Mutations in a minibinder against acyl carrier protein

The target is acyl carrier protein: MSTDLREFVVSALRDMKFDVESATDETPLGDGGLELESLSLAELVMQLDKFGVEFSDEEMEKLTDLNLGEFTEEVNRRAEAK

The starting design is a 63-residue minibinder: SRREDLRAWRRARREQRRKVMAMLREGRRLASVGDPEGERTIAESFDLVRELRPIFGEVKAAI

Computed backbone of the complex, before any changes:
């Protein structure tokens, strides 16, 4: 019923050559986890634009503080709100 | 120093992120008003970020 973009996010990260096979919902997006940074985060977020999911520059500054589960929950929330 | 180089690297990546995102947003704006350049600009933003990300990774490895 509800939109669930977790598999899309994981597939995008895999295509970008991040190590998603060892990742869980508790894996940080940034340091200590997938180690995304500003450009890799942008590449991921841009792929979500087609689902109506947008983040401001200020919001993007904070996304690397999230783990994968928190990020996918926020993505799903924004996709449903559109 | 290495610490200073890493800070400059992080600043450069943030600046490039802002440019890529601004390009995407401009492409969306053009598309919303029916300008055919909108779709081209959107595609260019994806090409740009995919080109830039590995280059900045190579710079970090050299630091």

The site centres on the target helix carrying Leu39, Ala42 and Met46, a hydrophobic strip bordered by the acidic Glu37, Glu43, Asp49, Asp57 and Glu61. The binder meets it with two helices, the first making contact through side chains from Arg13 to Arg28, the second through Phe46, Val49 and Arg53. Every structure and outcome here is computed, and none is measured. Each candidate is compared with the parent sequence, the best design up to that point.

1. S45V replaces a serine on the binder's second helix that only grazes target Met46. The variant is predicted to lose a great deal of affinity. Val45 now rests against that methionine, but binder Val20 and Met21 lose touch with it, so the new contact probably displaces better ones.

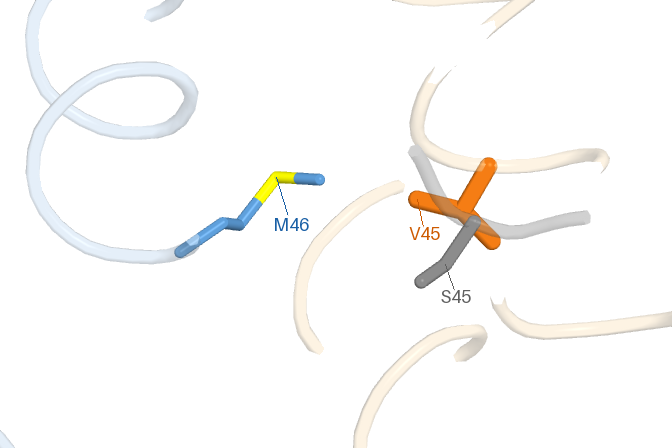
S45V beside target Met46, with the old side chain in gray, the new one in orange and the target residue in blue. The close-ups each come from a single predicted structure, whose polar contacts are dashed; the text counts only contacts that most of the models share.

2. V20Y and V49A change two binder valines that share target Met46, with Val49 also touching target Leu39 and Glu43. Together they reduce predicted affinity. Tyr20 spreads over target Leu39, Ala42, Glu43 and Met46, while Ala49 hardly reaches the surface. Crowding by the ring or lost packing at the alanine could each be responsible.

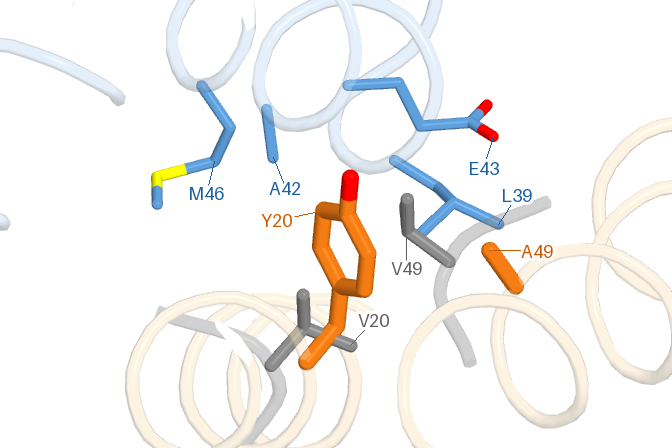
V20Y and V49A with target Leu39, Ala42, Glu43 and Met46.

3. V49N puts a polar amide in place of the valine lying on target Leu39, Glu43 and Met46. The prediction for binding is strongly unfavorable. Asn49 keeps the methionine contact and hydrogen-bonds to the backbone of target Leu39, but this probably cannot repay the lost hydrophobic packing and the cost of stripping water from an amide.

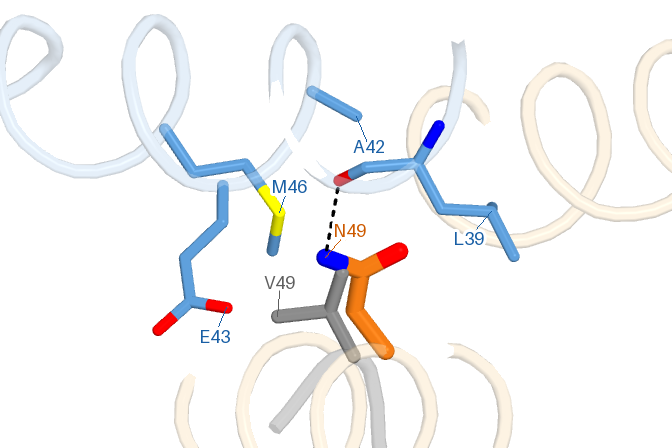
V49N with target Leu39, Ala42, Glu43 and Met46.

4. R17F replaces a first-helix arginine that lies along target Ser38, Ala42 and Met60 and forms a salt bridge with target Glu61. For modelled binding, the mutation is very harmful. Phe17 retains only the Ala42 and Met60 contacts, and binder Met21 comes off target Met46. A broad, rigid ring may keep the helix from seating well.

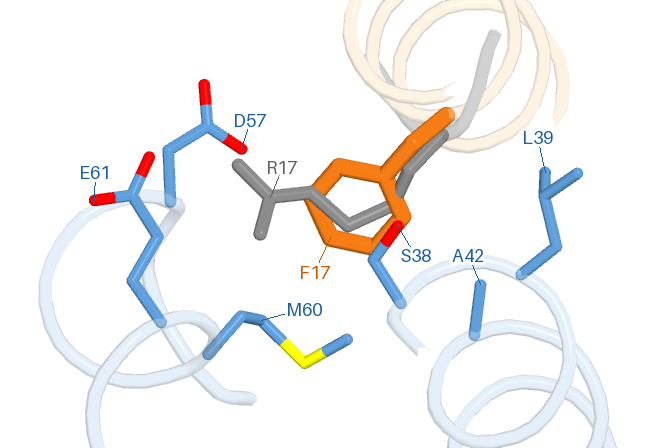
R17F with target Ser38, Leu39, Ala42, Asp57, Met60 and Glu61.

5. V49K introduces a positive charge where the binder's valine meets target Leu39, Glu43 and Met46. This candidate is expected to lose affinity sharply, and no reliable bound arrangement emerges. Despite the nearby glutamate, the position seems to need a compact hydrophobic group, as the asparagine also suggests.

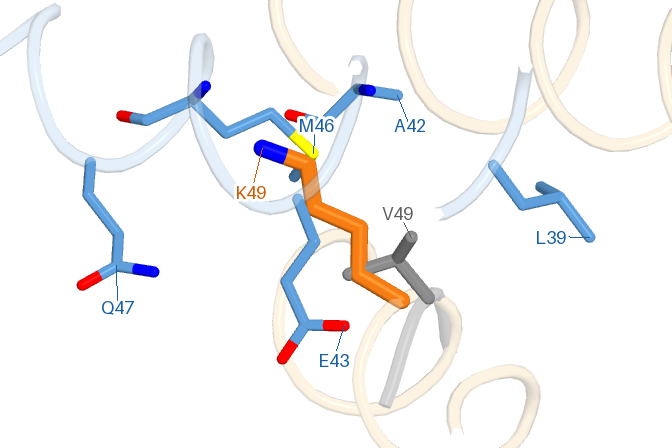
V49K laid onto the parent's pose, with target Leu39, Ala42, Glu43, Met46 and Gln47.

6. R17A cuts the arginine spanning target Ser38, Ala42, Met60 and Glu61 down to a methyl group. The substitution enhances predicted affinity and enters the parent sequence. Ala17 tucks against target Ser38 and Leu39. Alanine and phenylalanine both give up the salt bridge, so size is the likely difference between them, with the small residue allowing a closer fit.

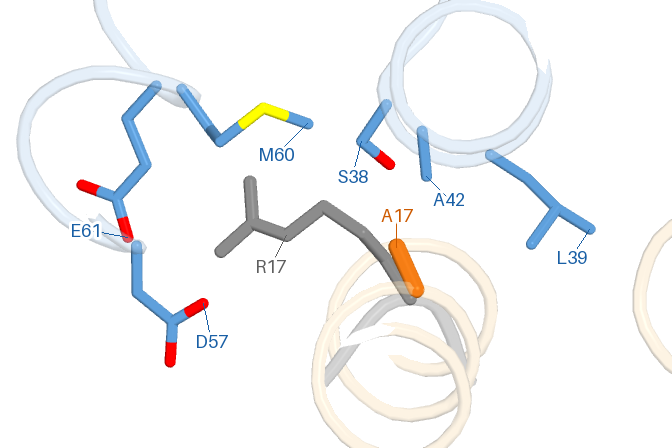
R17A with target Ser38, Leu39, Ala42, Asp57, Met60 and Glu61.

7. L24F enlarges a first-helix leucine that touches target Met46 and Asp49. The computed effect on binding is favorable, and the mutation is carried forward. Phe24 has the same partners, and binder Arg18 gains a salt bridge to target Asp57. The ring probably covers the methionine better, since aromatic faces pair well with its polarizable sulfur.

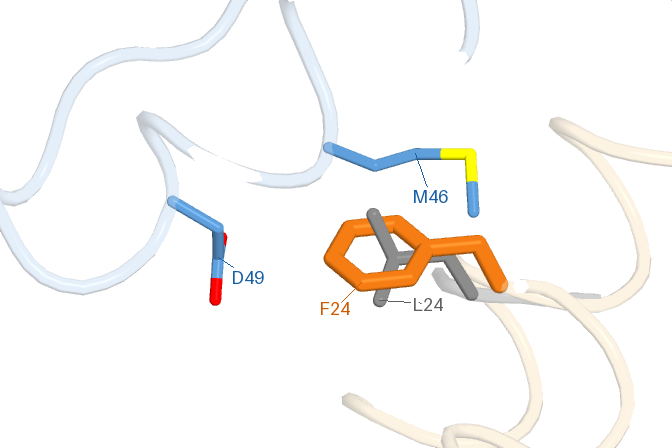
L24F with target Met46 and Asp49.

8. R13N and R28V remove two first-helix arginines. Arg13 touches target Leu39 and pairs with target Glu37, while Arg28 now bridges to target Asp49 and Glu54. For predicted binding, the pair is highly beneficial, and both join the parent sequence. Asn13 hydrogen-bonds to the backbone of target Ser38 and Leu39, whereas Val28 only brushes Asp49. Binder Trp9 settles on target Glu37, and binder Gln16 and Leu52 on target Leu39. A short amide fastening onto the start of the target helix is a plausible explanation, but neither mutation is tested alone.

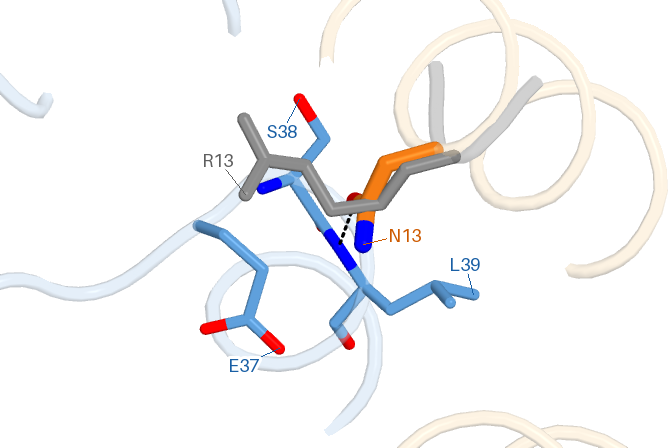
R13N with target Glu37, Ser38 and Leu39.

9. R50M replaces a second-helix arginine that forms a salt bridge with target Glu43 in the parent sequence. The variant loses much of its predicted affinity. Met50 finds no lasting partner, and binder Arg53 loses its hydrogen bond to target Ser40. A nonpolar side chain probably suits this charged edge poorly and offers nothing in return for the lost bonds.

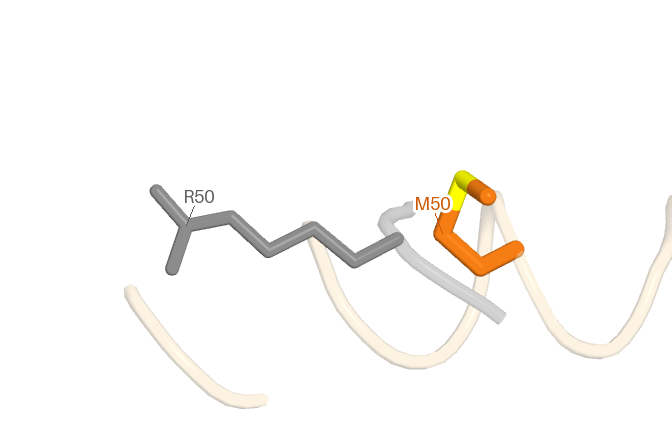
R50M with the old binder laid onto the new pose and no target residue close enough to draw.

10. L30A shortens a first-helix leucine that has no persistent contact with the target. The substitution is about neutral for predicted affinity and is not kept. Ala30 makes no lasting contact either, as one would expect of a position outside the interface.

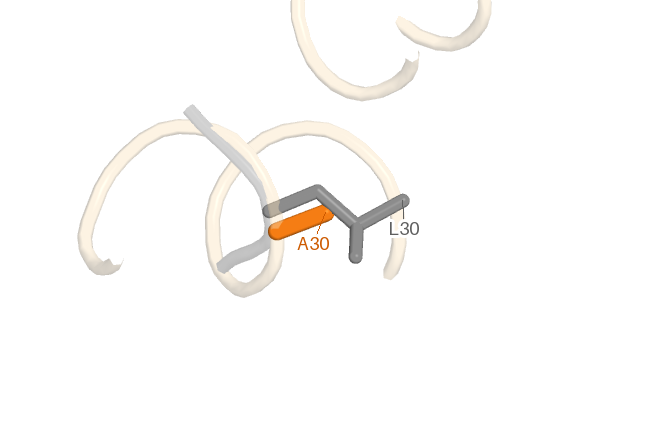
L30A, with no target residue close enough to draw.

11. R14E reverses the charge of a first-helix residue that lightly touches target Ser38 and Glu61. The predicted effect on binding is neutral, so the parent sequence stands. Glu14 rests on the serine, while binder Arg18 loses its salt bridge to target Glu61. The position seems peripheral enough to tolerate an acid, even beside an acidic surface.

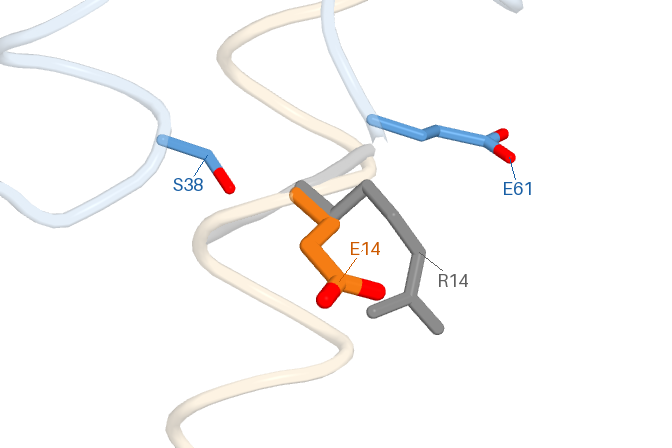
R14E with target Ser38 and Glu61.

12. A17Y and F56K alter both binder helices, where Ala17 sits against target Ser38 and Leu39 and Phe56 rests on that same leucine. For modelled binding, the combination is very harmful, and the complex cannot be placed with confidence. Tyrosine may overfill a tight spot, and lysine brings charge to a hydrophobic contact, but their effects cannot be separated here.

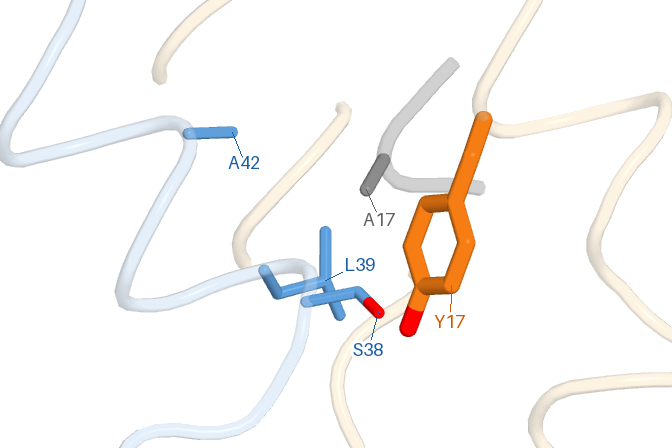
A17Y laid onto the parent's pose, with target Ser38, Leu39 and Ala42.

13. F56S exchanges the binder's ring on target Leu39 for a small polar side chain. The candidate is predicted to lose affinity heavily, and again there is no trustworthy pose to inspect. With only one mutation involved, this suggests that hydrophobic cover for the leucine from position 56 is important.

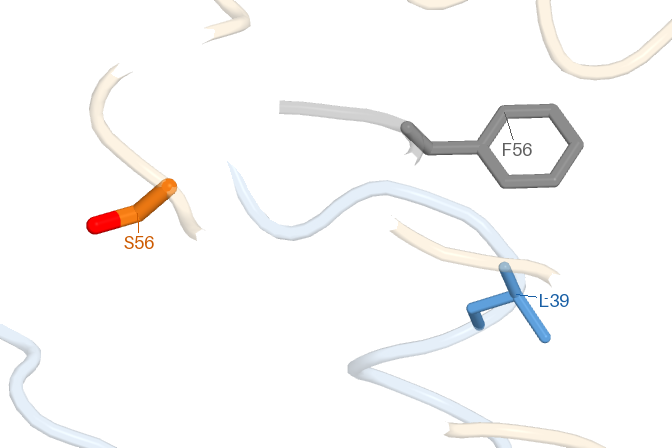
F56S laid onto the parent's pose, with target Leu39.

14. L52M swaps a second-helix leucine, also in contact with target Leu39, for an unbranched residue of similar size. The substitution reduces computed affinity. Met52 touches the same leucine, so the contacts do not explain the loss, although a more flexible side chain may cost more to hold in place.

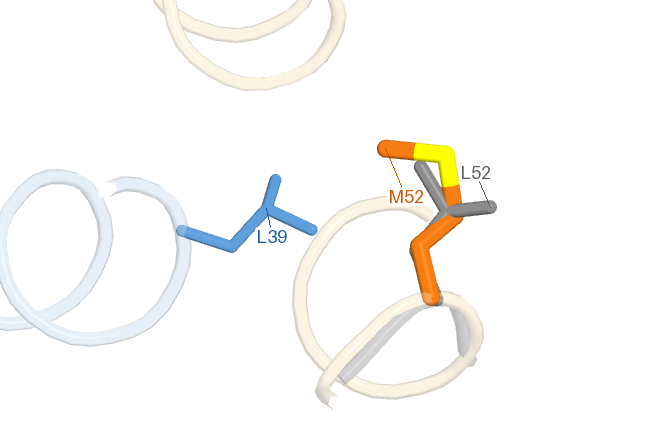
L52M with target Leu39.

15. R25L replaces a first-helix arginine that pairs with target Asp57 and hydrogen-bonds to the backbone of target Phe55. The binding prediction is strongly unfavorable, with no dependable model of the complex. Leucine can make neither interaction, so the binder has probably lost a polar anchor at this edge of the site.

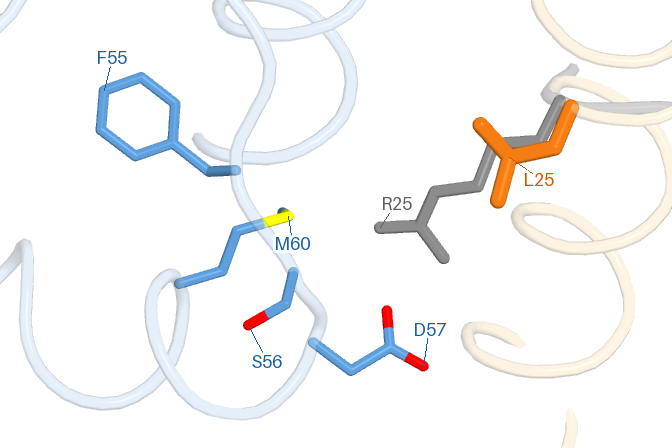
R25L laid onto the parent's pose, with target Phe55, Ser56, Asp57 and Met60.

16. W9D puts an acid in place of the first-helix tryptophan lying against target Glu37. For predicted binding, this is harmful. Asp9 makes no stable contact, and although binder Asn13 gains a hydrogen bond to target Glu37, binder Arg53 loses one to target Ser40. Lost ring packing and repulsion between the acids are both plausible causes.

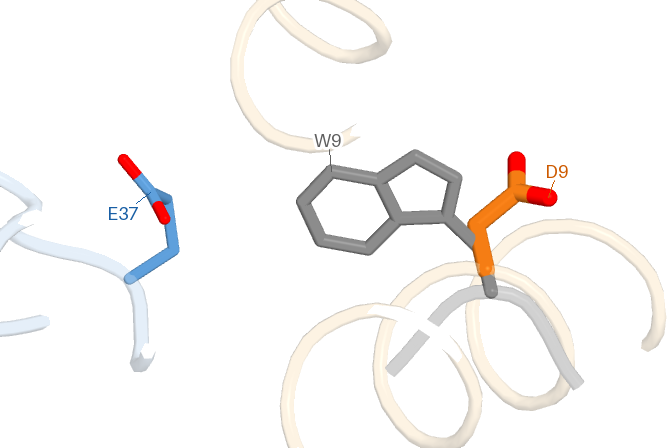
W9D with target Glu37.

17. Q16Y introduces a ring where a first-helix glutamine leans on target Leu39. The variant is expected to keep about the same affinity and is not adopted. Tyr16 only skims the leucine, which suggests that this particular contact contributes little.

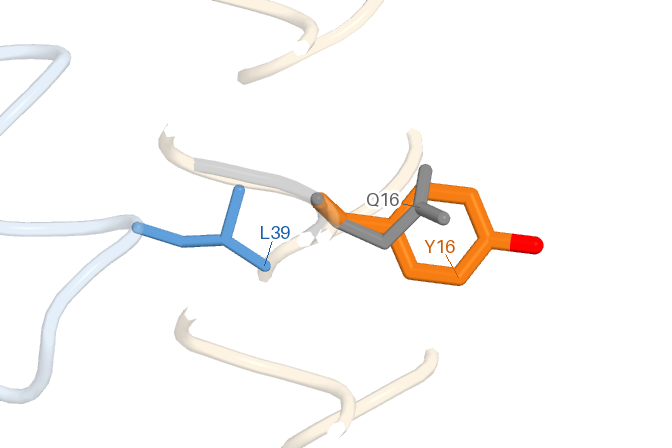
Q16Y with target Leu39.

18. R14Y and R50Q replace two binder arginines, the first just reaching target Ser38 and Glu61, the second paired with target Glu43. Together they are neutral for predicted affinity, leaving the parent sequence unchanged. Tyr14 lies against Ser38 and Glu61 and hydrogen-bonds to the latter, while binder Arg18 moves its salt bridge from target Glu61 to Asp57. Gln50 scarcely touches Glu43, and binder Arg53 loses its hydrogen bond to target Ser40, as with R50M. The salt bridge from position 50 thus appears dispensable here, perhaps because glutamine suits a polar edge better than methionine, or because the tyrosine compensates.

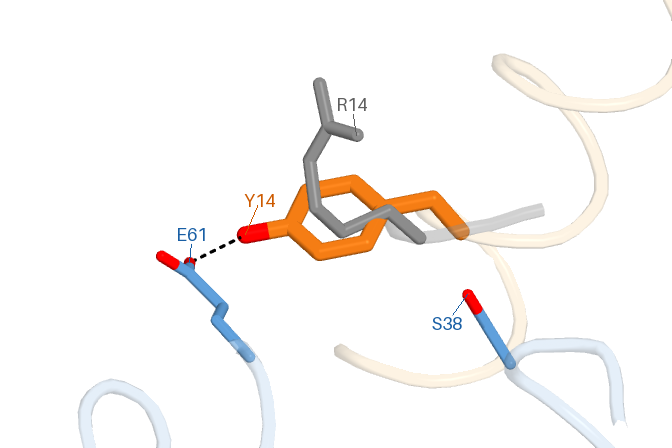
R14Y with target Ser38 and Glu61.

19. F56W enlarges the second-helix ring that covers target Leu39. The computed effect on binding is neutral, and phenylalanine stays. Trp56 keeps the contact, while binder Leu52 loses its own with that leucine. Either aromatic residue seems to supply the cover that serine cannot.

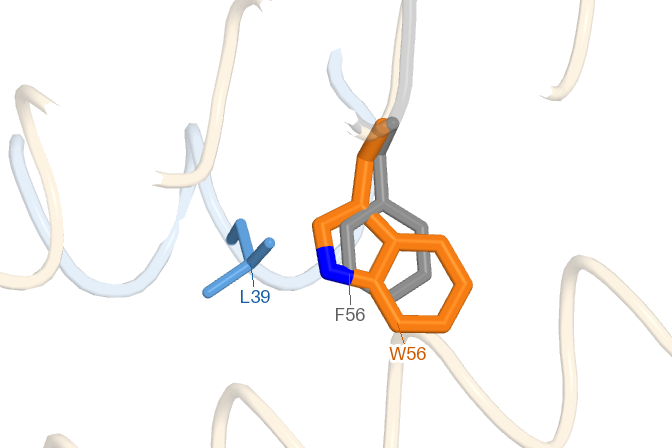
F56W with target Leu39.

The best design overall carries R13N, R17A, L24F and R28V. Its interface is modelled with confidence, and it is predicted to bind far better than the starting design.

Its sequence is: SRREDLRAWRRANREQARKVMAMFREGVRLASVGDPEGERTIAESFDLVRELRPIFGEVKAAI

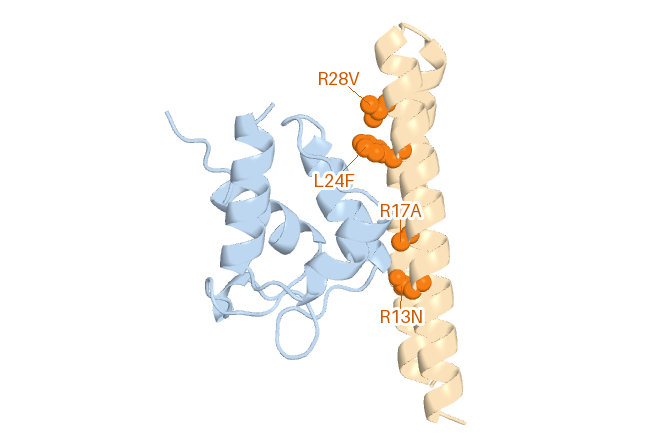
The whole final complex, with the target in pale blue, the binder in pale orange and the side chains that differ from the start as orange spheres.

The predictions favor a binder that covers the target's hydrophobic strip without crowding it. Around target Leu39, that means a small residue at binder position 17, valine at 49, leucine in preference to methionine at 52, and an aromatic ring at 56. Target Met46 is covered by binder Val20, Met21, Phe24 and Phe46, with phenylalanine preferred to leucine at 24.

At the rim, the predictions favor well-placed polar groups over positive charge as such. Binder Arg25 holds target Asp57 and the Phe55 backbone, binder Arg50 and Arg53 meet target Glu43, and binder Trp9 lies on target Glu37. Binder Asn13, which bonds to the target backbone, is favored in combination with Val28. Binder positions 14, 16 and 30 tolerate the changes tried. The things to avoid in the binder are a ring at 17, polar or charged residues at 49 and 56, valine at 45, an acid at 9, and hydrophobic replacements for Arg25 or Arg50.